The target is a putative acyltransferase from Grimontia, possibly a single domain of the full protein. The site is a helical surface carrying target Y20, Q21, L24, S25, Y28, W39, E40 and L42, bordered by loop residues including T15, D16, P38, F43 and D48.

Target sequence: MNTLGKHIEYRWLNTDSEQYQQALSLRYRLFFEPAALPWEVLFDADEDNSLHLAAICGGELLAYGRLTKRDDSTMQISQMVVSPDQQRKGLGEAMLSRLVANAKKHLTKSIILSARLHAMPLYEKLGFNKMGYVYTSPKTGIKHIKMKLVL

Starting 76-residue minibinder: MKVEVRNITSLTEKQLRHFFRFFIAQVRKLRRKGGPPVRFIFRATKAQRRIFERLARKYRDLFDESFSYEFILVKR

In silico complex, binder last:
């Protein structure tokens, strides 16, 4: 899909890339800055051991998602974000589909995530099912629900 | 003047390098906005300060009376 008259590239980021810095900025702005959280919250225990997927157009990051191995049969998707000016253009679904496809290549049996409530329809469209009850993030105060896709 | 405290003691060296690049980008953004002066205080180990100072050597002209940083050293 070409939303800016240019081709959208999906790339697994090297953490030394400029696009990884753009991802950090987008994640902070959308997830943590509204709650005035310090910058270091970006670097949780999973950051160094995760795969980082980006949607890029003309060198500019439009969307980001993170994939982390939990155990021999389970991977976790986290930190899913789409730039505000690129929302409702299918990028979230395209990103999610590619994260799921990568997990399948690694013989993963299930994928888990913690979804903000407003994003639940996106994950349900791709076959994720709710797990447990709504809970409140202790860091941000935002309500979430865990979801799972069996592959 | 605004004082911003950041705790970097939990960061690995690799994470500190990424944090430093993020920090530089934020300082440049704040300079473009033209807000009040900011002093950053980093809670860090001696090793982390040494790495940070090494990274900061090529950005000395970015720091002045309007933007500065200092460290509070913490034992591990």
């Amino acid at each position: 899909m070409n939303t800016l008259g240019k081709h959208i590239e999906y790339r697994w980021l090297n953490t030394d890339s400029e696009q990884y810095q753009q991802a950090l900025s987008l994640r902070y702005r959308l997830f943590f800055e509204p709650a005035a959280l310090p910058w270091e919250v970006l670097f949780d225990a999973d950051e160094d051991n995760s795969l980082h997927l980006a949607a890029i157009c003309g060198g500019e990051l439009l969307a980001y998602g993170r994939l982390t191995k939990r155990d021999d049969s389970t991977m976790q998707i986290s930190q899913m974000v789409v730039s505000p000016d690129q929302q409702r253009k299918g990028l979230g679904e395209a990103m999610l589909s590619r994260l799921v496809a990568n997990a399948k290549k690694h013989l993963t049996k299930s994928i888990i995530l913690s979804a903000r409530l407003h994003a639940m329809p996106l994950y349900e469209k791709l076959g994720f099912n709710k797990m447990g009850y709504v809970y409140t993030s202790p860091k941000t105060g935002i309500k979430h629900i865990k979801m799972k896709l069996v592959l | 003047m605004k004082v911003e405290v950041r705790n970097i003691t939990s960061l690995t060296e690799k994470q500190l390098r990424h944090f430093f690049r993020f920090f530089i980008a934020q300082v440049r953004k704040l300079r473009r906005k033209g807000g009040p002066p900011v002093r950053f205080i980093f809670r860090a180990t001696k090793a982390q300060r040494r790495i940070f100072e090494r990274l900061a050597r090529k950005y000395r002209d970015l720091f002045d009376e309007s933007f500065s940083y200092e460290f509070i050293l913490v034992k591990r």

Every structure and binding outcome here came from computation, with no experimental measurement behind it. All mutations were in the binder, and each step was compared with the parent sequence, meaning the best design up to that point.

## Step 1: R6G and Q26G

R6G, in the first strand, together with Q26G, in the first helix, ranked far lower. Both original side chains had rested against target W39, and the variant could not be placed reliably on the target. Glycine removes that contact surface and loosens the backbone, either of which could explain the result. Neither mutation was tested alone.

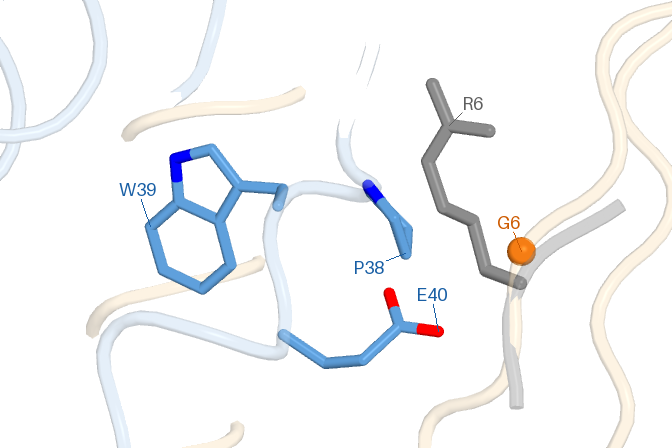
R6G near target P38, W39 and E40, with the old side chain gray, the new one orange and target residues blue. Here and below, any dashes link polar atoms that lie close in one sampled model; some don't hold up in repeat predictions, and the text doesn't count them.

## Step 2: F22S

Predicted binding was greatly reduced by F22S. From the first helix, F22 had nestled among target L24, S25, Y28, W39 and L42, while its backbone hydrogen-bonded to Q21. With serine, no trustworthy binding mode emerged. A small polar side chain probably left this largely hydrophobic patch unfilled.

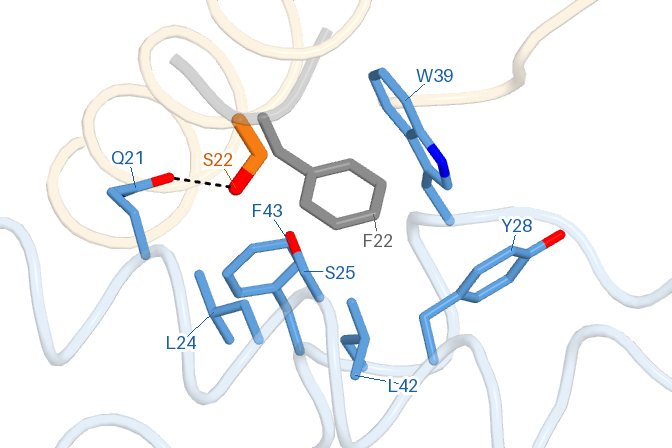
F22S among target Q21, L24, S25, Y28, W39, L42 and F43.

## Step 3: R21L and F22N

The pair R21L and F22N also ranked far lower, with an uncertain placement. Binder R21 had formed a salt bridge with target E18 and a hydrogen bond to the D16 backbone, which a leucine side chain cannot do. Given step 2, replacing the F22 ring with a polar group may have been damaging enough by itself.

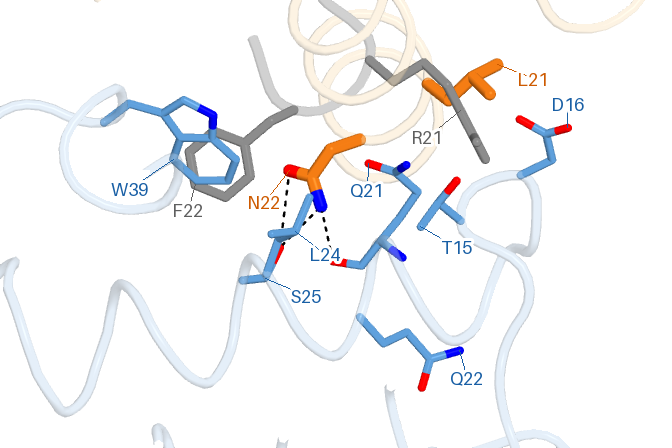
R21L and F22N near target T15, D16, Q21, L24, S25 and W39.

## Step 4: Q15E and F22R

Combining Q15E with F22R was predicted to weaken binding severely, and again no reliable complex emerged. Binder Q15, early in the first helix, had touched target F43 and hydrogen-bonded to D48. Glutamate might repel that aspartate, while arginine would bring charge into the hydrophobic patch. Their effects could not be separated.

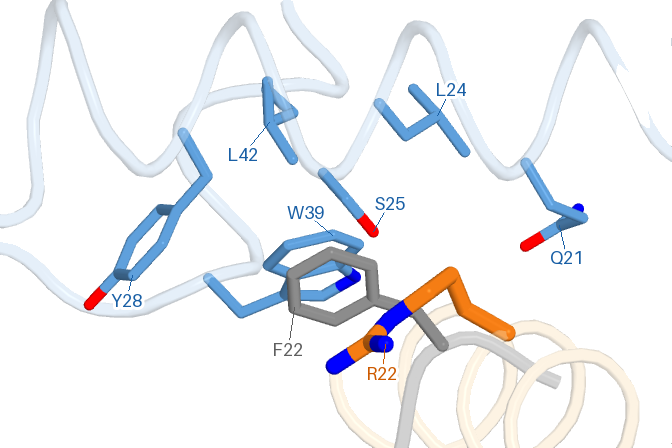
F22R among target Q21, L24, S25, Y28, W39 and L42.

## Step 5: N7R and F22Y

N7R with F22Y ranked lower. In the first strand, N7 had made a backbone hydrogen bond to target E40, which R7 only grazed. Y22 kept target Y28 and W39 but lost Q21, L24, S25 and L42, and other contacts rearranged too. The ring may have preserved part of the fit while its hydroxyl disturbed the rest, though N7R could share the blame.

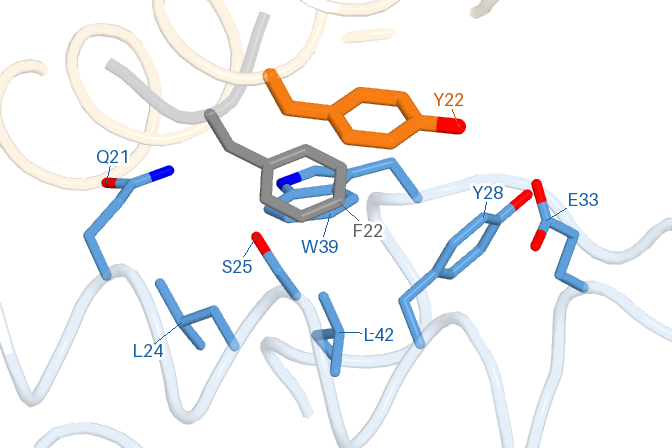
F22Y near target Q21, L24, S25, Y28, W39 and L42.

## Step 6: R6H

R6H was predicted to strengthen binding greatly. Arginine had contacted only target W39, whereas histidine lay against both P38 and W39 and hydrogen-bonded to the W39 backbone. A compact ring with polar nitrogens plausibly suited this edge better than a long, flexible side chain. Although binder H18 lost its bond to the target T15 backbone, this variant became the parent sequence.

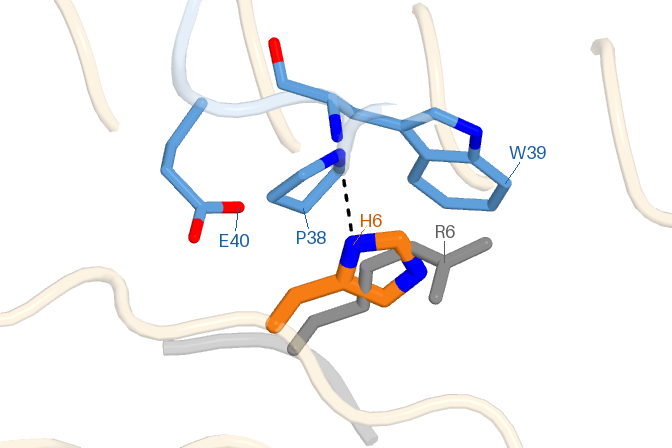
R6H beside target P38, W39 and E40.

## Step 7: H18N and A25N

Predicted binding improved with H18N and A25N, both in the first helix. N18 gave up histidine's contacts with target T15, kept Y20 and F43, and added a hydrogen bond to Q21 alongside the existing backbone one. N25 merely brushed target Q21, where alanine had made no lasting contact. The amide pairing at position 18 was a plausible cause, but it was never isolated. Both mutations were carried forward.

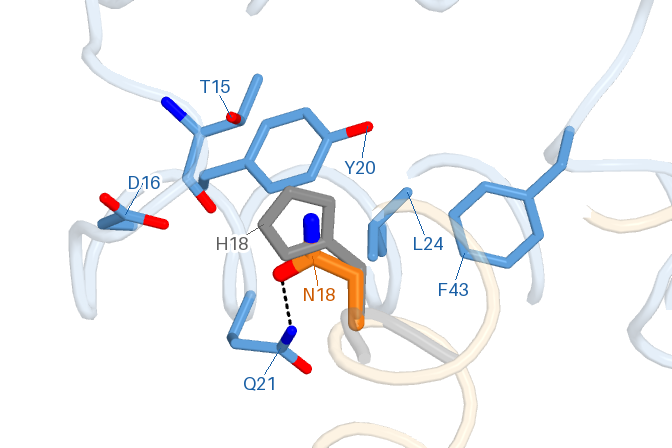
H18N near target T15, D16, Y20, Q21, L24 and F43.

## Step 8: H6Y and R21H

H6Y plus R21H ranked lower than the parent sequence. Y6 lay against target P38, W39 and E40 but lacked histidine's hydrogen bond to the W39 backbone. H21 lost arginine's bond to the target D16 backbone and scarcely reached Q21, and binder N18 lost its added bond to Q21. The missing polar contacts may have outweighed the extra aromatic surface.

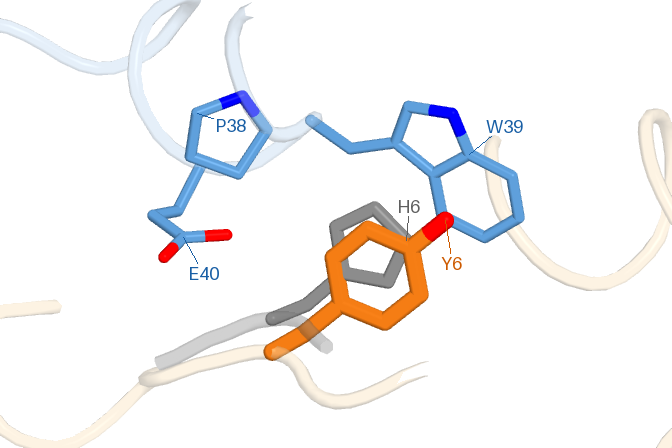
H6Y beside target P38, W39 and E40.

## Step 9: F19V

F19V sharply reduced predicted binding. In the first helix, F19 had spanned target W39, E40 and F43, and the valine variant had no dependable placement. Valine is hydrophobic too, but it was probably too short to bridge those residues, and its branched shape suits helices less well.

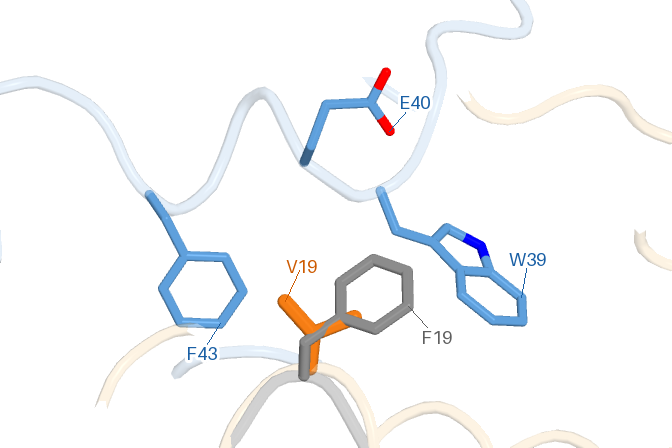
F19V, laid onto the earlier design's pose, with target W39, E40 and F43.

## Step 10: K14V

Predicted binding was essentially unchanged by K14V. Near the start of the first helix, lysine and valine both only skimmed target T15, suggesting that this position contributed little. The parent sequence was kept.

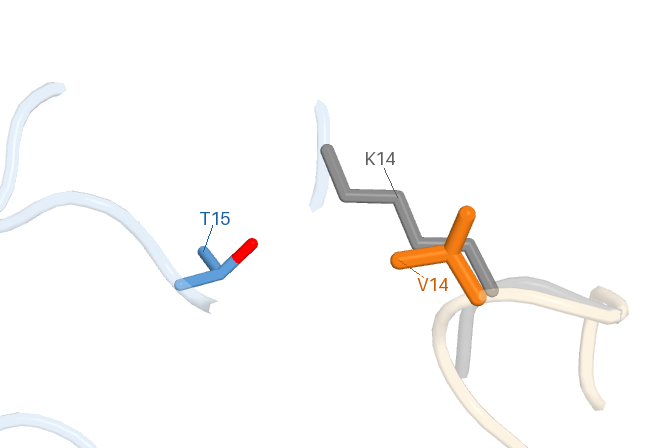
K14V beside target T15.

## Step 11: Q26E

Q26E ranked about level with the parent sequence. Glutamate leaned on target W39 just as glutamine had, probably because the two are so similar in shape. Binder K29 gained a hydrogen bond to target S25 without apparent benefit, and the mutation was not retained.

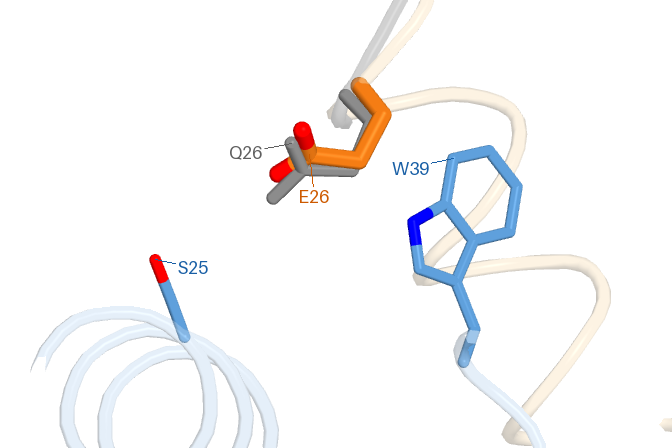
Q26E near target S25 and W39.

## Step 12: N18G and R21K

Together, N18G and R21K were predicted to weaken binding. Glycine kept the backbone hydrogen bond to target Q21 but lost the added one, along with the contacts to Y20 and F43. K21 reproduced arginine's contacts with target D16 and Q21. That made the missing side chain at position 18 the likelier cause, although hydrogen bonds also shifted elsewhere.

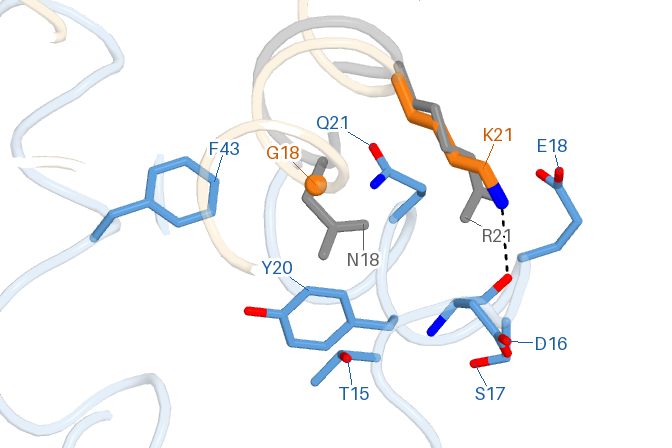
N18G and R21K near target T15, D16, E18, Y20, Q21 and F43.

## Step 13: Q15S, L30M and L55E

The combination of Q15S, L30M and L55E ranked higher and became the parent sequence. S15 still touched target F43 and hydrogen-bonded to D48 with a shorter side chain, while binder T12 gained a hydrogen bond and close contact with D48. M30, in the first helix, reached target W39, which leucine had not consistently done. Position 55, in the second helix, stayed off the interface.

Binder H6 also switched its hydrogen bond from the target W39 backbone to E40, and N18 lost its added bond to Q21. Fuller coverage of W39 and a closer fit at D48 could explain the gain, but no single mutation could be credited.

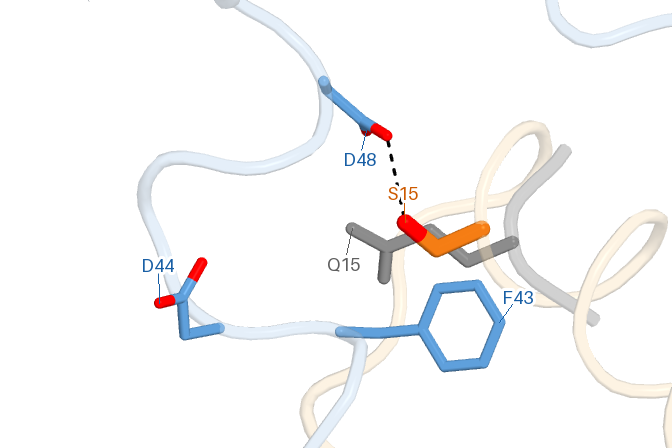
Q15S near target F43, D44 and D48.

## Step 14: K14R, Q26E and D61H

K14R, Q26E and D61H left predicted binding about the same. K14 had by now settled against target T15 and D48, and arginine traded the T15 contact for a hydrogen bond to the D48 backbone. E26 stayed on target W39, while position 61, in the second helix, remained clear of the target.

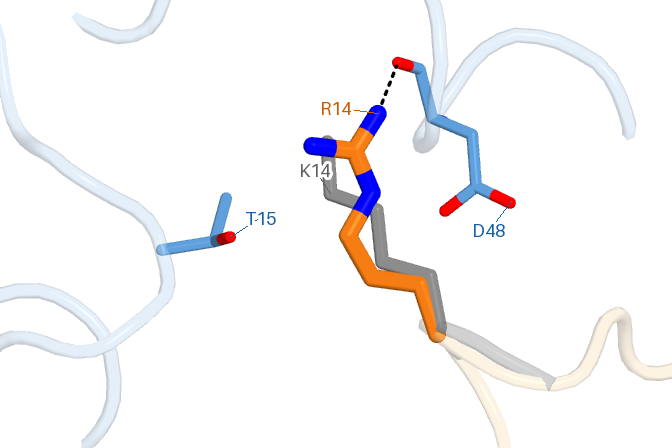
K14R near target T15 and D48.

## Step 15: K14R and Q26E

With just K14R and Q26E, the design again ranked level with the parent sequence. R14 made the same bond to the target D48 backbone, and E26 kept W39. D61H therefore did not seem to have masked a benefit in step 14.

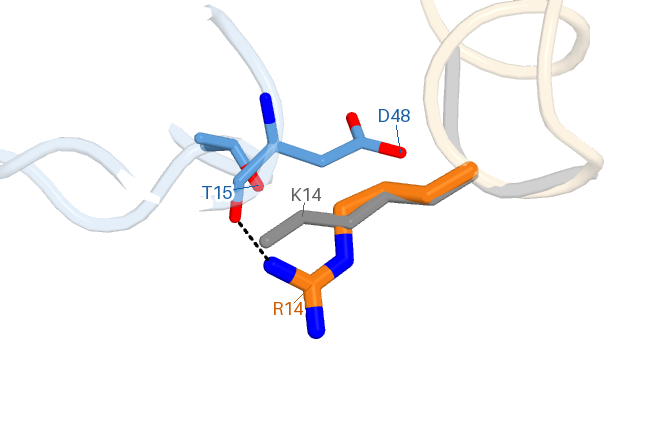
K14R alongside target T15 and D48.

## Step 16: E70S

E70S made no appreciable difference to predicted binding. This third-strand position had no persistent contact with the target as either glutamate or serine, so there was little to gain or lose.

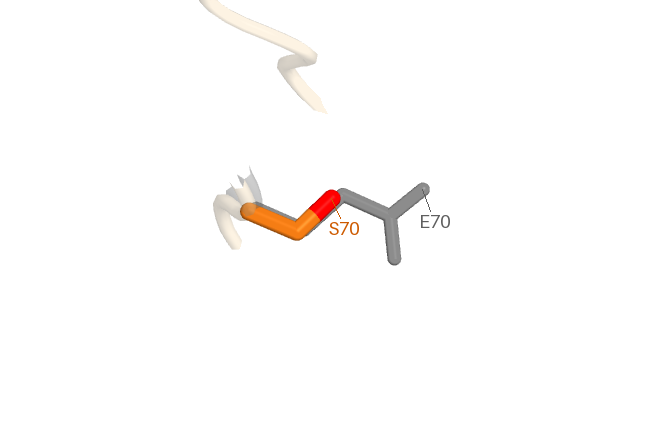
E70S, with no target residue close enough to be drawn.

## Step 17: K14R, Q26E and I72E

Predicted binding held steady with K14R, Q26E and I72E. R14 and E26 repeated their contacts with target D48 and W39, and position 72, in the third strand, stayed off the interface. This did not establish whether the binder's folding stability would tolerate the added charge.

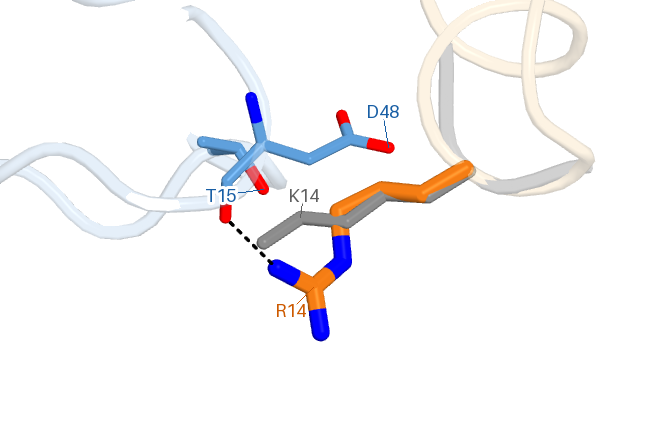
K14R next to target T15 and D48.

## Step 18: Q26E and K29L

Q26E with K29L ranked about the same. E26 kept target W39 and added a salt bridge with target R29. Binder L29, in the first helix, just grazed that arginine, where lysine had made no regular contact. The new charge pair brought no evident gain, perhaps because water competes well for such interactions.

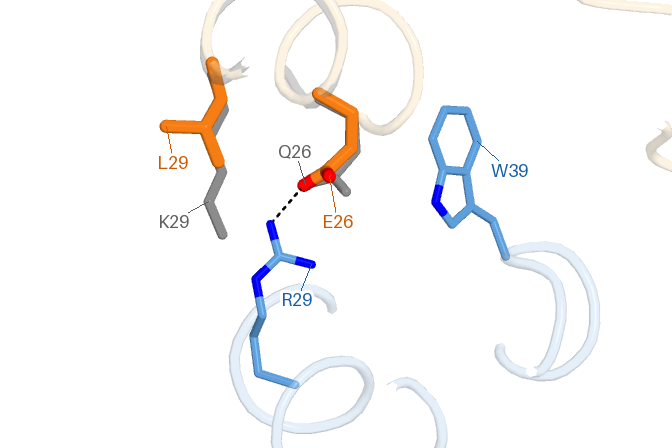
Q26E and K29L near target R29 and W39.

## Step 19: Q26E and L73I

Q26E and L73I likewise left predicted binding unchanged. E26 remained against target W39, and position 73, in the third strand, lay outside the interface. Binder N18 and K29 gained hydrogen bonds to target Q21 and S25, respectively, but these did not translate into a higher ranking.

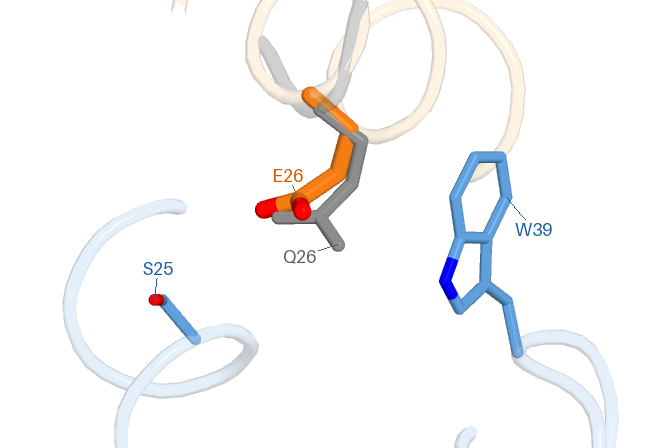
Q26E beside target S25 and W39.

## The resulting design

The best design overall came from step 13 and carried R6H, Q15S, H18N, A25N, L30M and L55E. It ranked far higher than the start, and its interface was predicted with confidence.

Final sequence: MKVEVHNITSLTEKSLRNFFRFFINQVRKMRRKGGPPVRFIFRATKAQRRIFEREARKYRDLFDESFSYEFILVKR

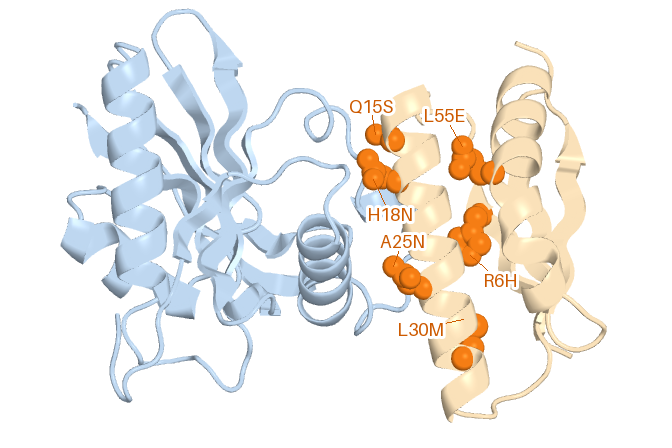
The whole final complex, with the target pale blue, the binder pale orange and side chains that differ from the start as orange spheres.

## What this target wants

The predictions favored phenylalanine at binder positions 19 and 22, with F19 spanning target W39, E40 and F43, and F22 filling the patch formed by L24, S25, Y28, W39 and L42. Target W39 was the hub, also contacted by binder H6, F23, Q26, M30 and F40. Histidine at position 6, offering both a ring and hydrogen bonding, gave the clearest gain from a single mutation.

Around that core, the favored design used small polar binder residues: T12 and S15 toward target D48, and N18 against Y20, Q21 and F43. A long, basic side chain at position 21 maintained the bond to the target D16 backbone. These preferences were less certain because they came from combined mutations or from contacts alone.

The predictions argued against shrinking F19 or making position 22 polar or charged, and more tentatively against glycine at positions 6, 18 and 26. Position 14 tolerated varied side chains, and position 26 accepted glutamate. Extra hydrogen bonds or salt bridges at the rim did not reliably improve predicted binding.